A proline set in a strand, its ring offering a small nonpolar surface, marked this site on the target, a PilZ domain-containing protein from Thiocystis. The binder was a nanobody. All structures and outcomes here were predicted by computation, and none was tested experimentally.

Target sequence: MDHRLGQRVDITLPVRLRFQDQTNHSGFTVNVGRGGMFVETRAPVPAHGCVEVQIALDLSAGGQDILLSAFVVHRFGSGLGLMFRDLDASNGQMIENLLIQFG

Starting binder: EVQLVESGGGVVQPGGSLRLSCAASGSISTALLMAWYRQAPGKQRELVALINPQGKTNSADSVKGRFTISRVNAKDTVYLQMNSLRPEDTALYYCYMIYESTDVFEDYWGQGTLVTVSS

A model of the two together, with the target as the first chain:
């Protein structure tokens, strides 16, 4: 819903998506914002459910995996629109730093 | 296990240029991400530039237009071309790469190469 509001940064980061059926799928971000991200992936896309997104980048620590929970809200070709479910303070700050440094 | 060795750092005047190299002991053609970070004295490490397997790049706003990341897969080497250098670019520069594993991302850091921009 609110993932399309506000600033988005165009950045390509490796991600791994874990679906509720416990399958893992590789992809890359296309853009990231405060409310969500768009991910390019070859994964089949269920129209329902929450996915776990593993991102390999941590701007403050380097190399630390970042885990996010998101709903799949859109499908466009090989891309998925994701809306963050619950950002804790640490993950929210990582998103803000990304927007500040690459926005 | 992959080892990364940076080179090309040194002392340069403002407005000058340097080219950093990062030689990998393994193939970079299978890396998911290749990047340069930097850490200035008393500051946190920050991402400077990255390149993905398809050759798409991103650079931090602070260096955009001045720094260019590139790679030559045949040499297993990643480069950072730094132009129009400023005193605030003074930092230890680190090469960083991510490889895919079955259950986790594997990441590798170089030891760093020092860049000093001063008169």
């Amino acid at each position: 819903m609110d993932h399309r509001l506000g600033q988005r940064v165009d950045i390509t980061l490796p991600v791994r998506l874990r679906f509720q059926d416990q399958t893992n799928h590789s992809g890359f971000t296309v853009n990231v914002g405060r409310g969500g991200m768009f991910v390019e992936t070859r994964a089949p896309v269920p129209a329902h459910g929450c996915v776990e997104v593993q991102i390999a980048l941590d701007l403050s620590a380097g190399g630390q995996d970042i885990l996010l929970s998101a709903f799949v809200v859109h499908r466009f070709g090989s891309g998925l629109g994701l809306m963050f479910r619950d950002l804790d303070a640490s993950n929210g700050q990582m998103i803000e730093n990304l927007l500040i440094q690459f926005g | 296990e992959v080892q990364l060795v940076e080179s090309g750092g040194g002392v340069v005047q403002p407005g000058g240029s340097l080219r950093l190299s990062c030689a990998a002991s393994g193939s970079i053609s299978t890396a998911l991400l290749m990047a340069w970070y930097r850490q200035a004295p008393g500051k946190q490490r920050e991402l400077v530039a990255l390149i993905n397997p398809q050759g798409k790049t991103n650079s931090a706003d602070s260096v955009k237009g001045r720094f260019t990341i590139s790679r030559v897969n045949a040499k297993d080497t990643v480069y950072l071309q730094m132009n129009s250098l400023r005193p605030e670019d003074t930092a230890l520069y680190y090469c960083y790469m991510i490889y895919e594993s079955t259950d986790v991302f594997e990441d590798y850091w170089g030891q760093g190469t020092l860049v000093t921009v001063s008169s």

Numbering ran sequentially along each chain, without an antibody scheme. The proline was target Pro14, and the binder's three loops, CDR1 to CDR3, gathered around its strand. Each mutant was built from the baseline, the best design so far, and compared with it.

## Mutant 1

The binder was altered by isoleucine in place of Leu33, tyrosine in place of Leu50, leucine in place of Ile98 and tyrosine in place of Ser101. Its predicted grip was greatly loosened. The three aliphatic residues had rested on target Pro14, Ile11 and Ala56, respectively. No reliable pose emerged, perhaps because the new shapes fitted poorly.

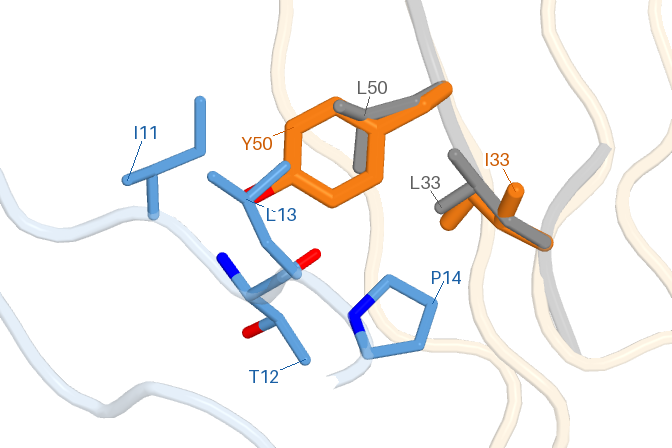
Tyr50 and Ile33 overlaid on the earlier pose near target Ile11 and Pro14, with old side chains gray, new ones orange and target residues blue. These views use one predicted model apiece and draw its polar contacts as dashes; a bond that most other predictions lack is treated as absent in the text.

## Mutant 2

Computed against the baseline, phenylalanine in place of Leu50, tyrosine in place of Asn58 and leucines in place of Tyr96 and Phe105 were strongly negative for binding. Asn58 in CDR2 had hydrogen-bonded to the target backbone, while Phe105 in CDR3 had covered target Pro14, Val15, Arg16, Gln54 and Ala56. Either loss might explain why no dependable complex formed.

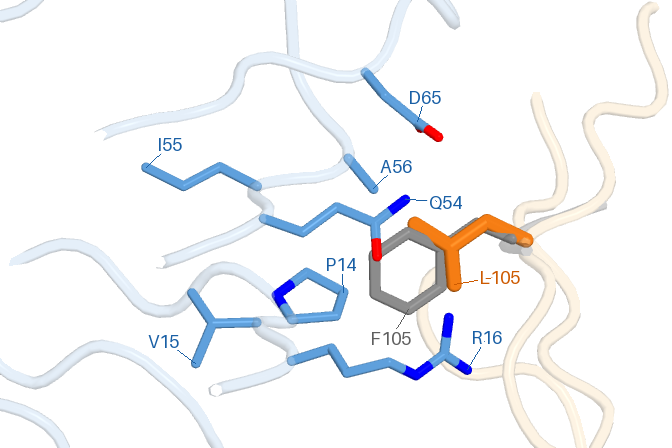
Leu105 overlaid on the earlier pose near target Pro14 and Ala56.

## Mutant 3

With glycine in place of Ser59, serine in place of Asp103 and isoleucines in place of Thr102 and Phe105, the mutant seemed to bind far more weakly in the model. Its placement was uncertain. Only Phe105 had made substantial contact, so its missing ring was the likeliest cause.

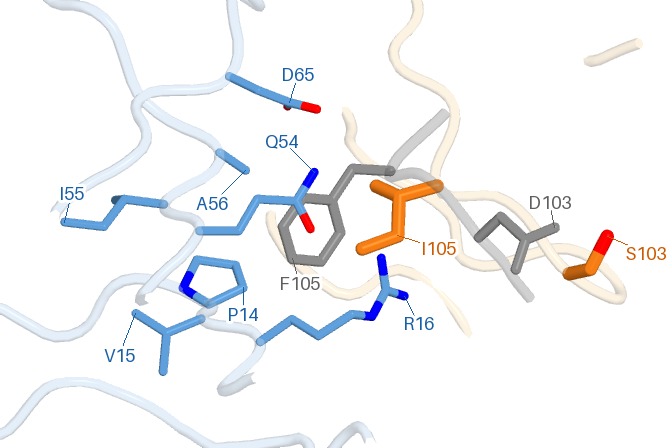
Ile105 and Ser103 overlaid on the earlier pose near target Pro14 and Arg16.

## Mutant 4

The binder received tyrosine in place of Leu32, glutamate in place of Ser101 and methionine in place of Phe105. Its predicted grip weakened sharply, with no trustworthy pose. Leu32 in CDR1 had touched target Pro14, and flexible methionine may have been a poor substitute for the flat ring nearby.

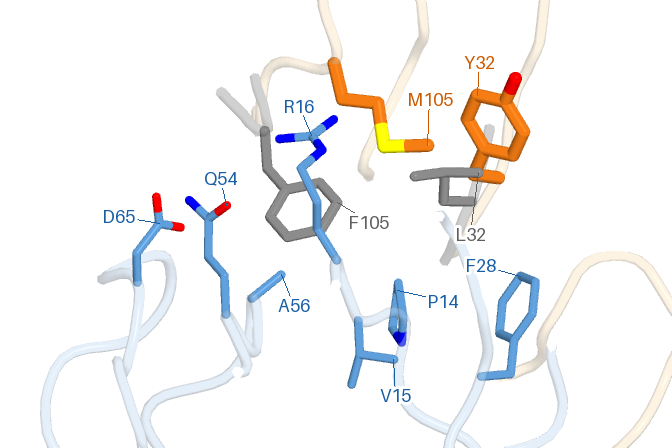
Met105 and Tyr32 overlaid on the earlier pose near target Pro14 and Phe28.

## Mutant 5

Phenylalanine in place of Leu33, tryptophan in place of Asn52 and proline in place of Asp103 gave a strongly negative computed outcome. Leu33 and Asn52 had sat against target Pro14 and Thr12. The pose became unreliable, possibly through crowding there or a constrained CDR3 backbone.

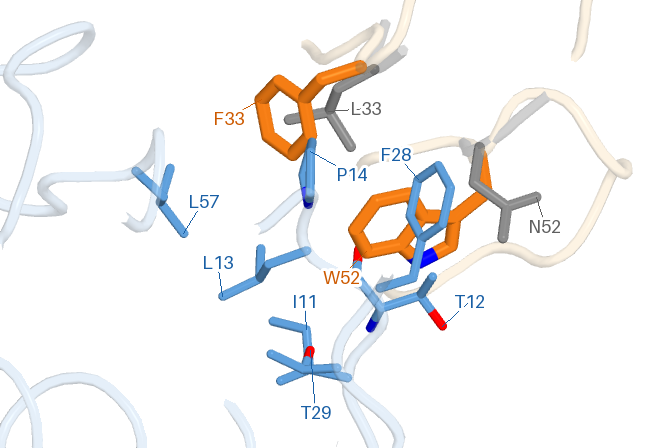
Trp52 and Phe33 overlaid on the earlier pose near target Thr12 and Pro14.

## Mutant 6

The mutant with serine in place of Lys56, valine in place of Ser59 and isoleucine in place of Phe105 appeared, by prediction, to bind much less strongly. It found no convincing position. The swaps removed both the ring at 105 and the lysine that had hydrogen-bonded to target Thr12.

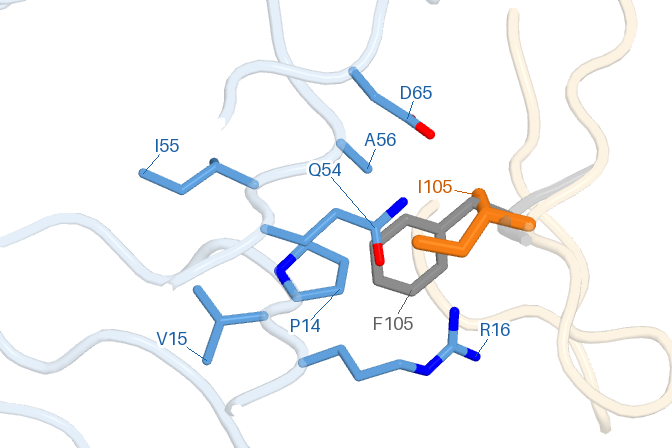
Ile105 overlaid on the earlier pose near target Val15 and Ala56.

## Mutant 7

The binder was altered by tyrosine in place of Gln54, arginine in place of Asp103, glutamate in place of Val104 and histidine in place of Asp107. Its predicted grip was tightened, and this became the baseline.

Asp107 in CDR3 had lain against target Gly63, whereas His107 hydrogen-bonded to target Asp65. Trading an acid for a hydrogen-bond donor plausibly suited that acidic neighbor, although no swap was isolated. Binder Tyr54 brushed target Phe28, and framework Tyr37 gained contact with target Asp58.

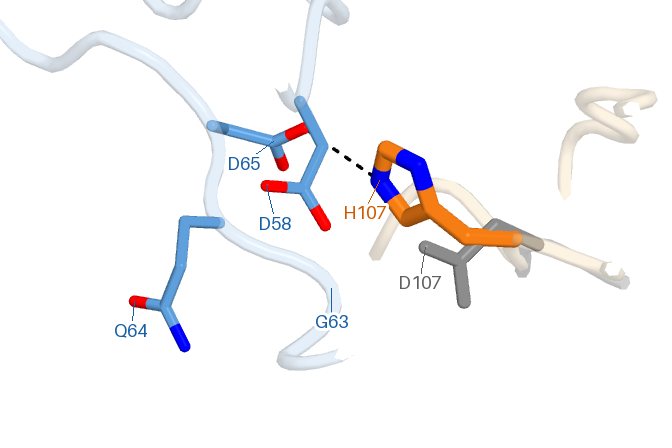
His107 in place of Asp107, near target Gly63 and Asp65.

## Mutant 8

Computed against the new baseline, tyrosines in place of Ile98 and Glu100, glutamate in place of Ser101 and histidine in place of Phe105 were very unfavorable for binding. No credible pose remained. Glu100 had bonded to target Arg16 and Ser26, and tyrosine lacked its charge. Histidine kept a ring at 105, but a smaller, more polar one.

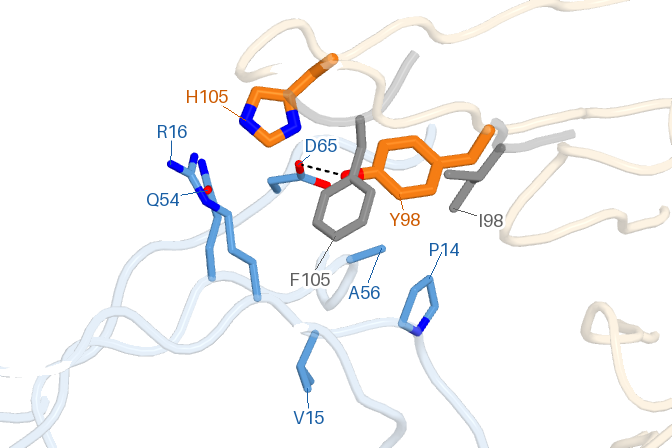
His105 and Tyr98 near target Pro14 and Ala56.

## Mutant 9

With phenylalanine in place of Leu32, arginine in place of Leu33 and tyrosine in place of Phe105, modelled binding seemed far weaker. All three original residues had met target Pro14. A charge or hydroxyl on that nonpolar patch could explain the lack of a settled pose.

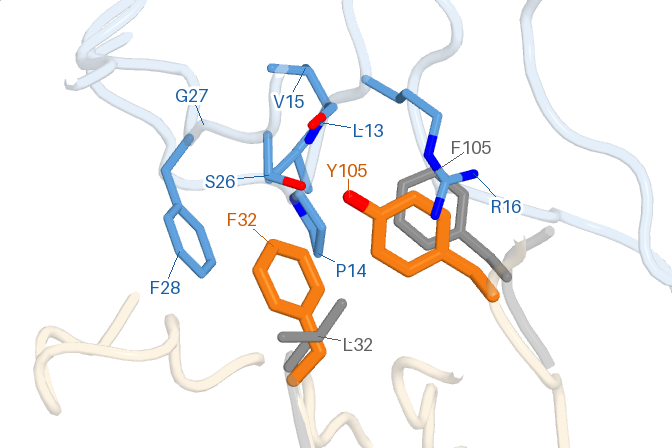
Tyr105 and Phe32 overlaid on the earlier pose near target Pro14 and Phe28.

## Mutant 10

The binder took isoleucine in place of Leu50, aspartate in place of Asn52 and arginine in place of Ser59. Its predicted grip was loosened. These CDR2 positions still met target Ile11, Thr12 and, faintly, Phe102, so the contacts did not explain the decline.

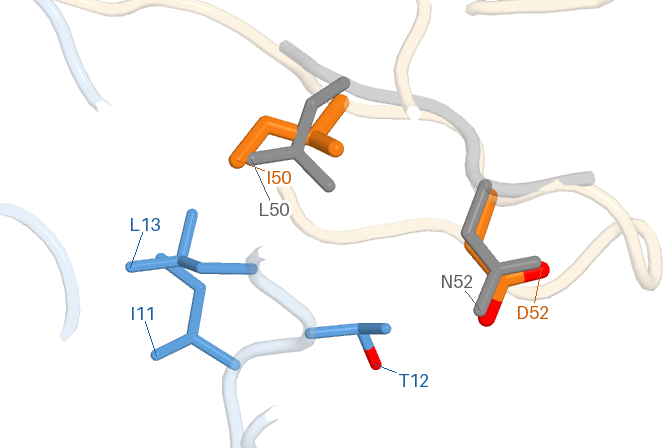
Ile50 and Asp52 near target Ile11 and Thr12.

## Mutant 11

Arginine in place of Lys56, valine in place of Ile98 and asparagine in place of Thr102 were computed to be about flat for binding, and the baseline stayed. Arg56 just reached target Thr12, while the shorter Val98 drew back from target Ala56. Binder Glu100 lost its bond to target Ser26. Gains and losses may have cancelled.

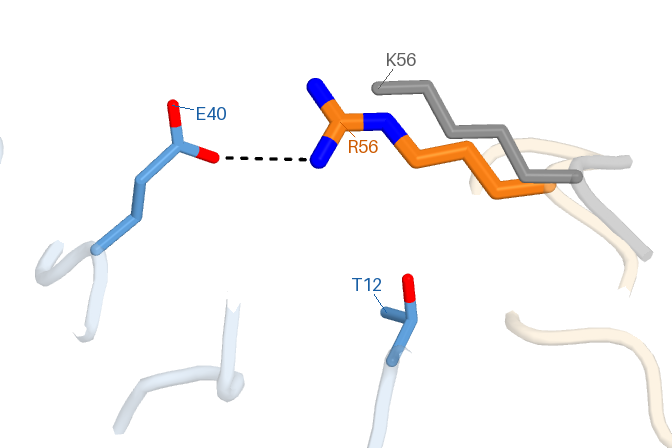
Arg56 in place of Lys56, near target Thr12 and Glu40.

## Mutant 12

The mutant with phenylalanine in place of Leu32 and arginines in place of Ser59 and Ser101 seemed to bind less strongly in the model. Phe32 kept the contact with target Pro14. Arg101, however, no longer brushed target Arg16, perhaps through charge repulsion, and binder Tyr96 lost its hydrogen bond to the backbone of target Asp58.

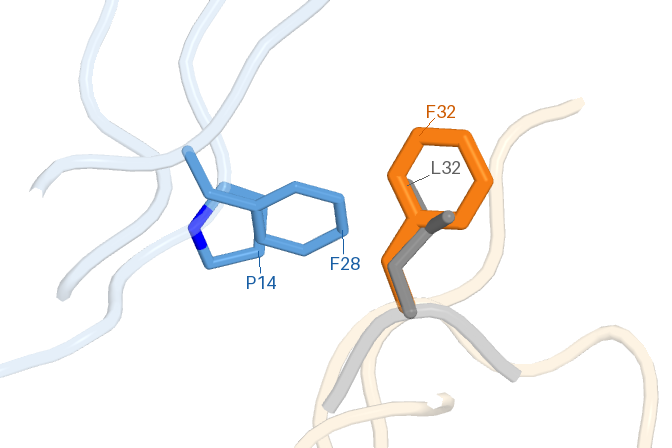
Phe32 in place of Leu32, near target Pro14 and Phe28.

## Mutant 13

The binder was altered by aspartate in place of Asn58, threonine in place of Ser101 and arginine in place of Glu104. Its predicted grip was greatly loosened. Asp58 bonded to the backbone of target Thr12, but lost asparagine's contacts with target Phe102 and the Asp10 backbone. An amide can donate a hydrogen bond where a carboxylate cannot, which may have mattered. Arg104 also brought like charge toward target Arg16.

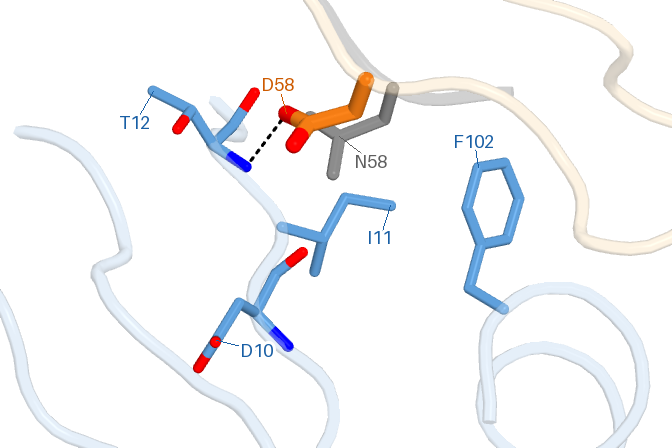
Asp58 in place of Asn58, near target Asp10 and Thr12.

## Mutant 14

Computed against the baseline, isoleucine in place of Pro53, arginine in place of Lys56 and asparagine in place of Thr102 were positive for binding. All were carried forward.

Ile53 lay on target Phe28, as proline had, and binder Leu32 and Asn52 now joined it. Arg56 grazed target Thr12 and Val30. The swaps at 56 and 102 had also appeared in the neutral Mutant 11, which pointed to Ile53 and fuller packing around the ring, though that mutant had carried Val98 too.

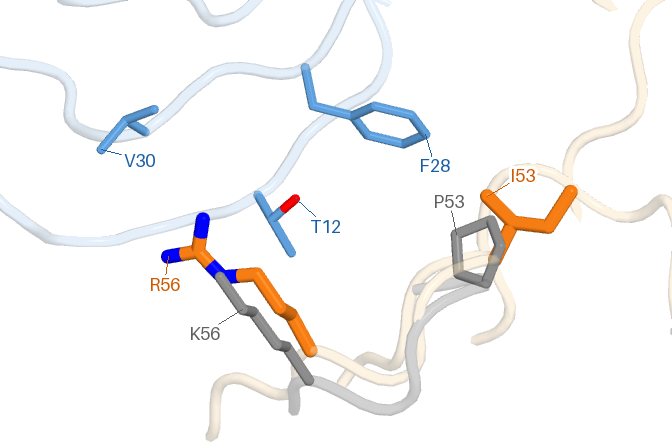
Arg56 and Ile53 near target Thr12, Phe28 and Val30.

## Mutant 15

With threonine in place of Leu32, isoleucine in place of Leu33, tyrosine in place of Asn58 and aspartate in place of Glu104, predicted binding looked far weaker. The pose was unresolved. The swaps plausibly disturbed both the nonpolar cover over target Pro14 and Phe28 and the backbone bonds to target Asp10 and Thr12.

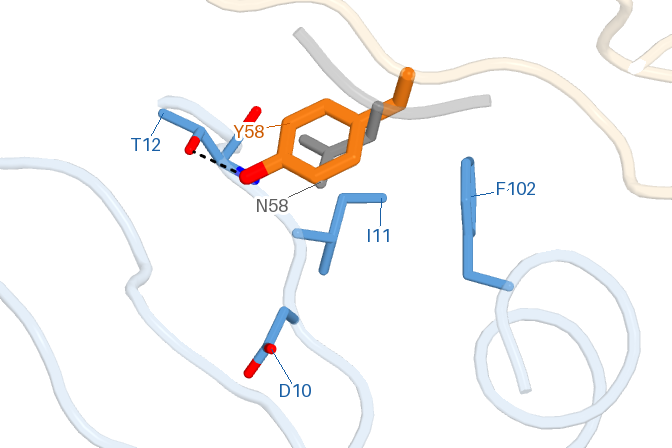
Tyr58 overlaid on the earlier pose near target Asp10 and Thr12.

## Mutant 16

The binder received arginine in place of Leu50, methionine in place of Tyr54, leucine in place of Tyr96 and aspartate in place of Phe105. Its predicted grip was loosened, and it adopted a different pose. Arg50 moved from target Ile11 to Thr12 and Phe28, while Met54 and Asp105 made no lasting contact. A carboxylate presumably could not replace the ring on its largely nonpolar patch.

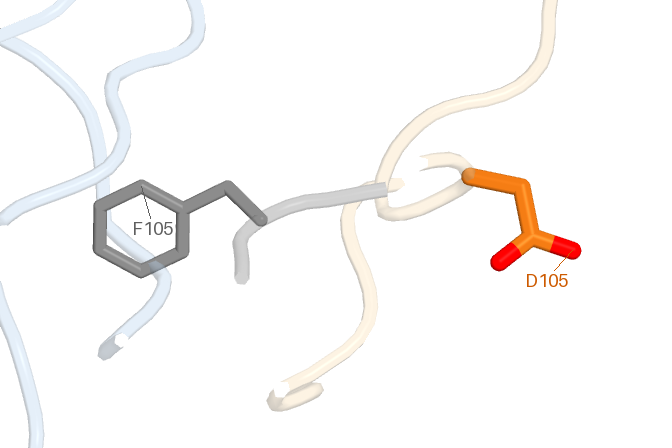
Asp105 with the old binder overlaid on the new pose, and no target residue close enough to draw.

## Mutant 17

Arginine in place of Asn52, asparagine in place of Tyr54, tryptophan in place of Tyr96 and lysine in place of Arg103 gave a strongly negative computed outcome. Asn52 had bonded to target Thr12 and, with Tyr54, lain against target Phe28. Disrupting that cluster may have left the binder without a reliable pose.

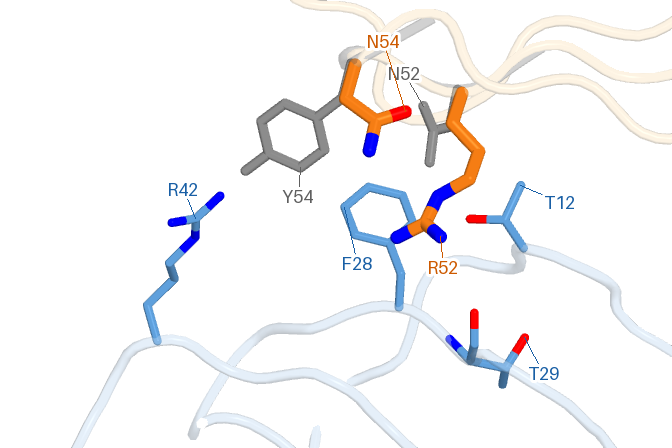
Arg52 and Asn54 overlaid on the earlier pose near target Thr12 and Phe28.

## Mutant 18

The mutant with valine in place of Tyr54, isoleucine in place of Ser59 and aspartate in place of Arg103 seemed to bind less strongly in the model. Asp103 turned a like-charge encounter with target Arg16 into a salt bridge. Yet binder positions 32, 52 and 54 all lost contact with target Phe28, which apparently outweighed the new charge pair.

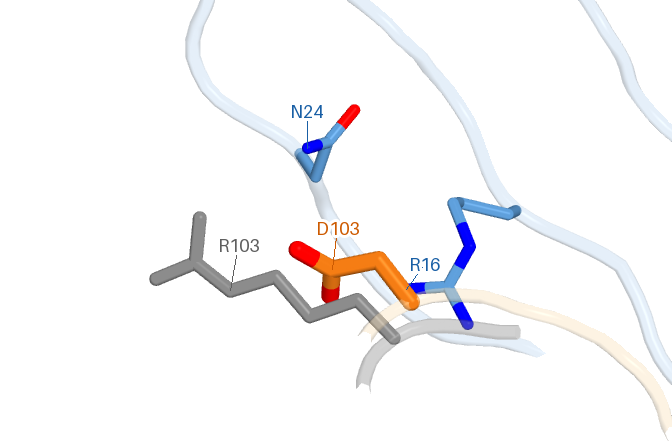
Asp103 in place of Arg103, near target Arg16 and Asn24.

## Mutant 19

The binder was altered by phenylalanine in place of Leu32, alanine in place of Ser59 and arginine in place of His107. Its predicted grip was tightened, and the swaps were kept.

Phe32 extended leucine's coverage of target Pro14 and Phe28 to Gly27 and Arg42. Arg107 replaced histidine's hydrogen bond to target Asp65 with a salt bridge, and binder Glu100 engaged target Ser26 and Arg42. Ala59 only skimmed target Phe102. Since Phe32 had also appeared in two weaker mutants, any benefit probably depended on the accompanying residues.

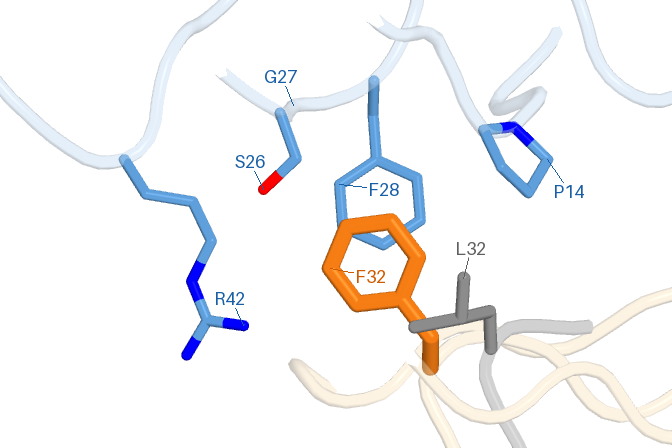
Phe32 in place of Leu32, near target Pro14, Phe28 and Arg42.

## What the predictions favored

Mutant 19 was the best design overall. It combined the swaps of Mutants 7, 14 and 19 and was predicted to bind far better than the start.

Final binder: EVQLVESGGGVVQPGGSLRLSCAASGSISTAFLMAWYRQAPGKQRELVALINIYGRTNAADSVKGRFTISRVNAKDTVYLQMNSLRPEDTALYYCYMIYESNREFERYWGQGTLVTVSS

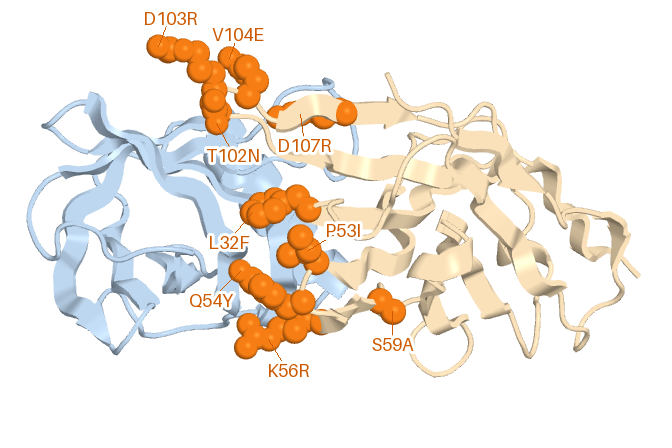
The final complex, with the target pale blue, the binder pale orange and side chains that differ from the start as orange spheres.

The predictions favored nonpolar cover over target Pro14, supplied by binder Phe32, Leu33, Ile98 and Phe105. Target Phe28 was surrounded by binder Phe32, Asn52, Ile53 and Tyr54. Along the neighboring strand, leucine at 50 suited target Ile11, and the small amides at 52 and 58 provided hydrogen bonds to target Thr12 and the Asp10 backbone. Binder Leu47, Ala60 and Asp61 held target Phe102.

Around this core, the model favored complementary charges: binder Arg107 with target Asp65, Arg56 with target Glu40, and Glu100 with target Arg42.

Every mutant that replaced binder Phe105, Leu33, Leu50, Asn52 or Asn58, or put arginine at 59, fared worse, although always alongside other swaps. The predictions therefore argued against those changes, and against gaining a salt bridge at the cost of packing around target Phe28.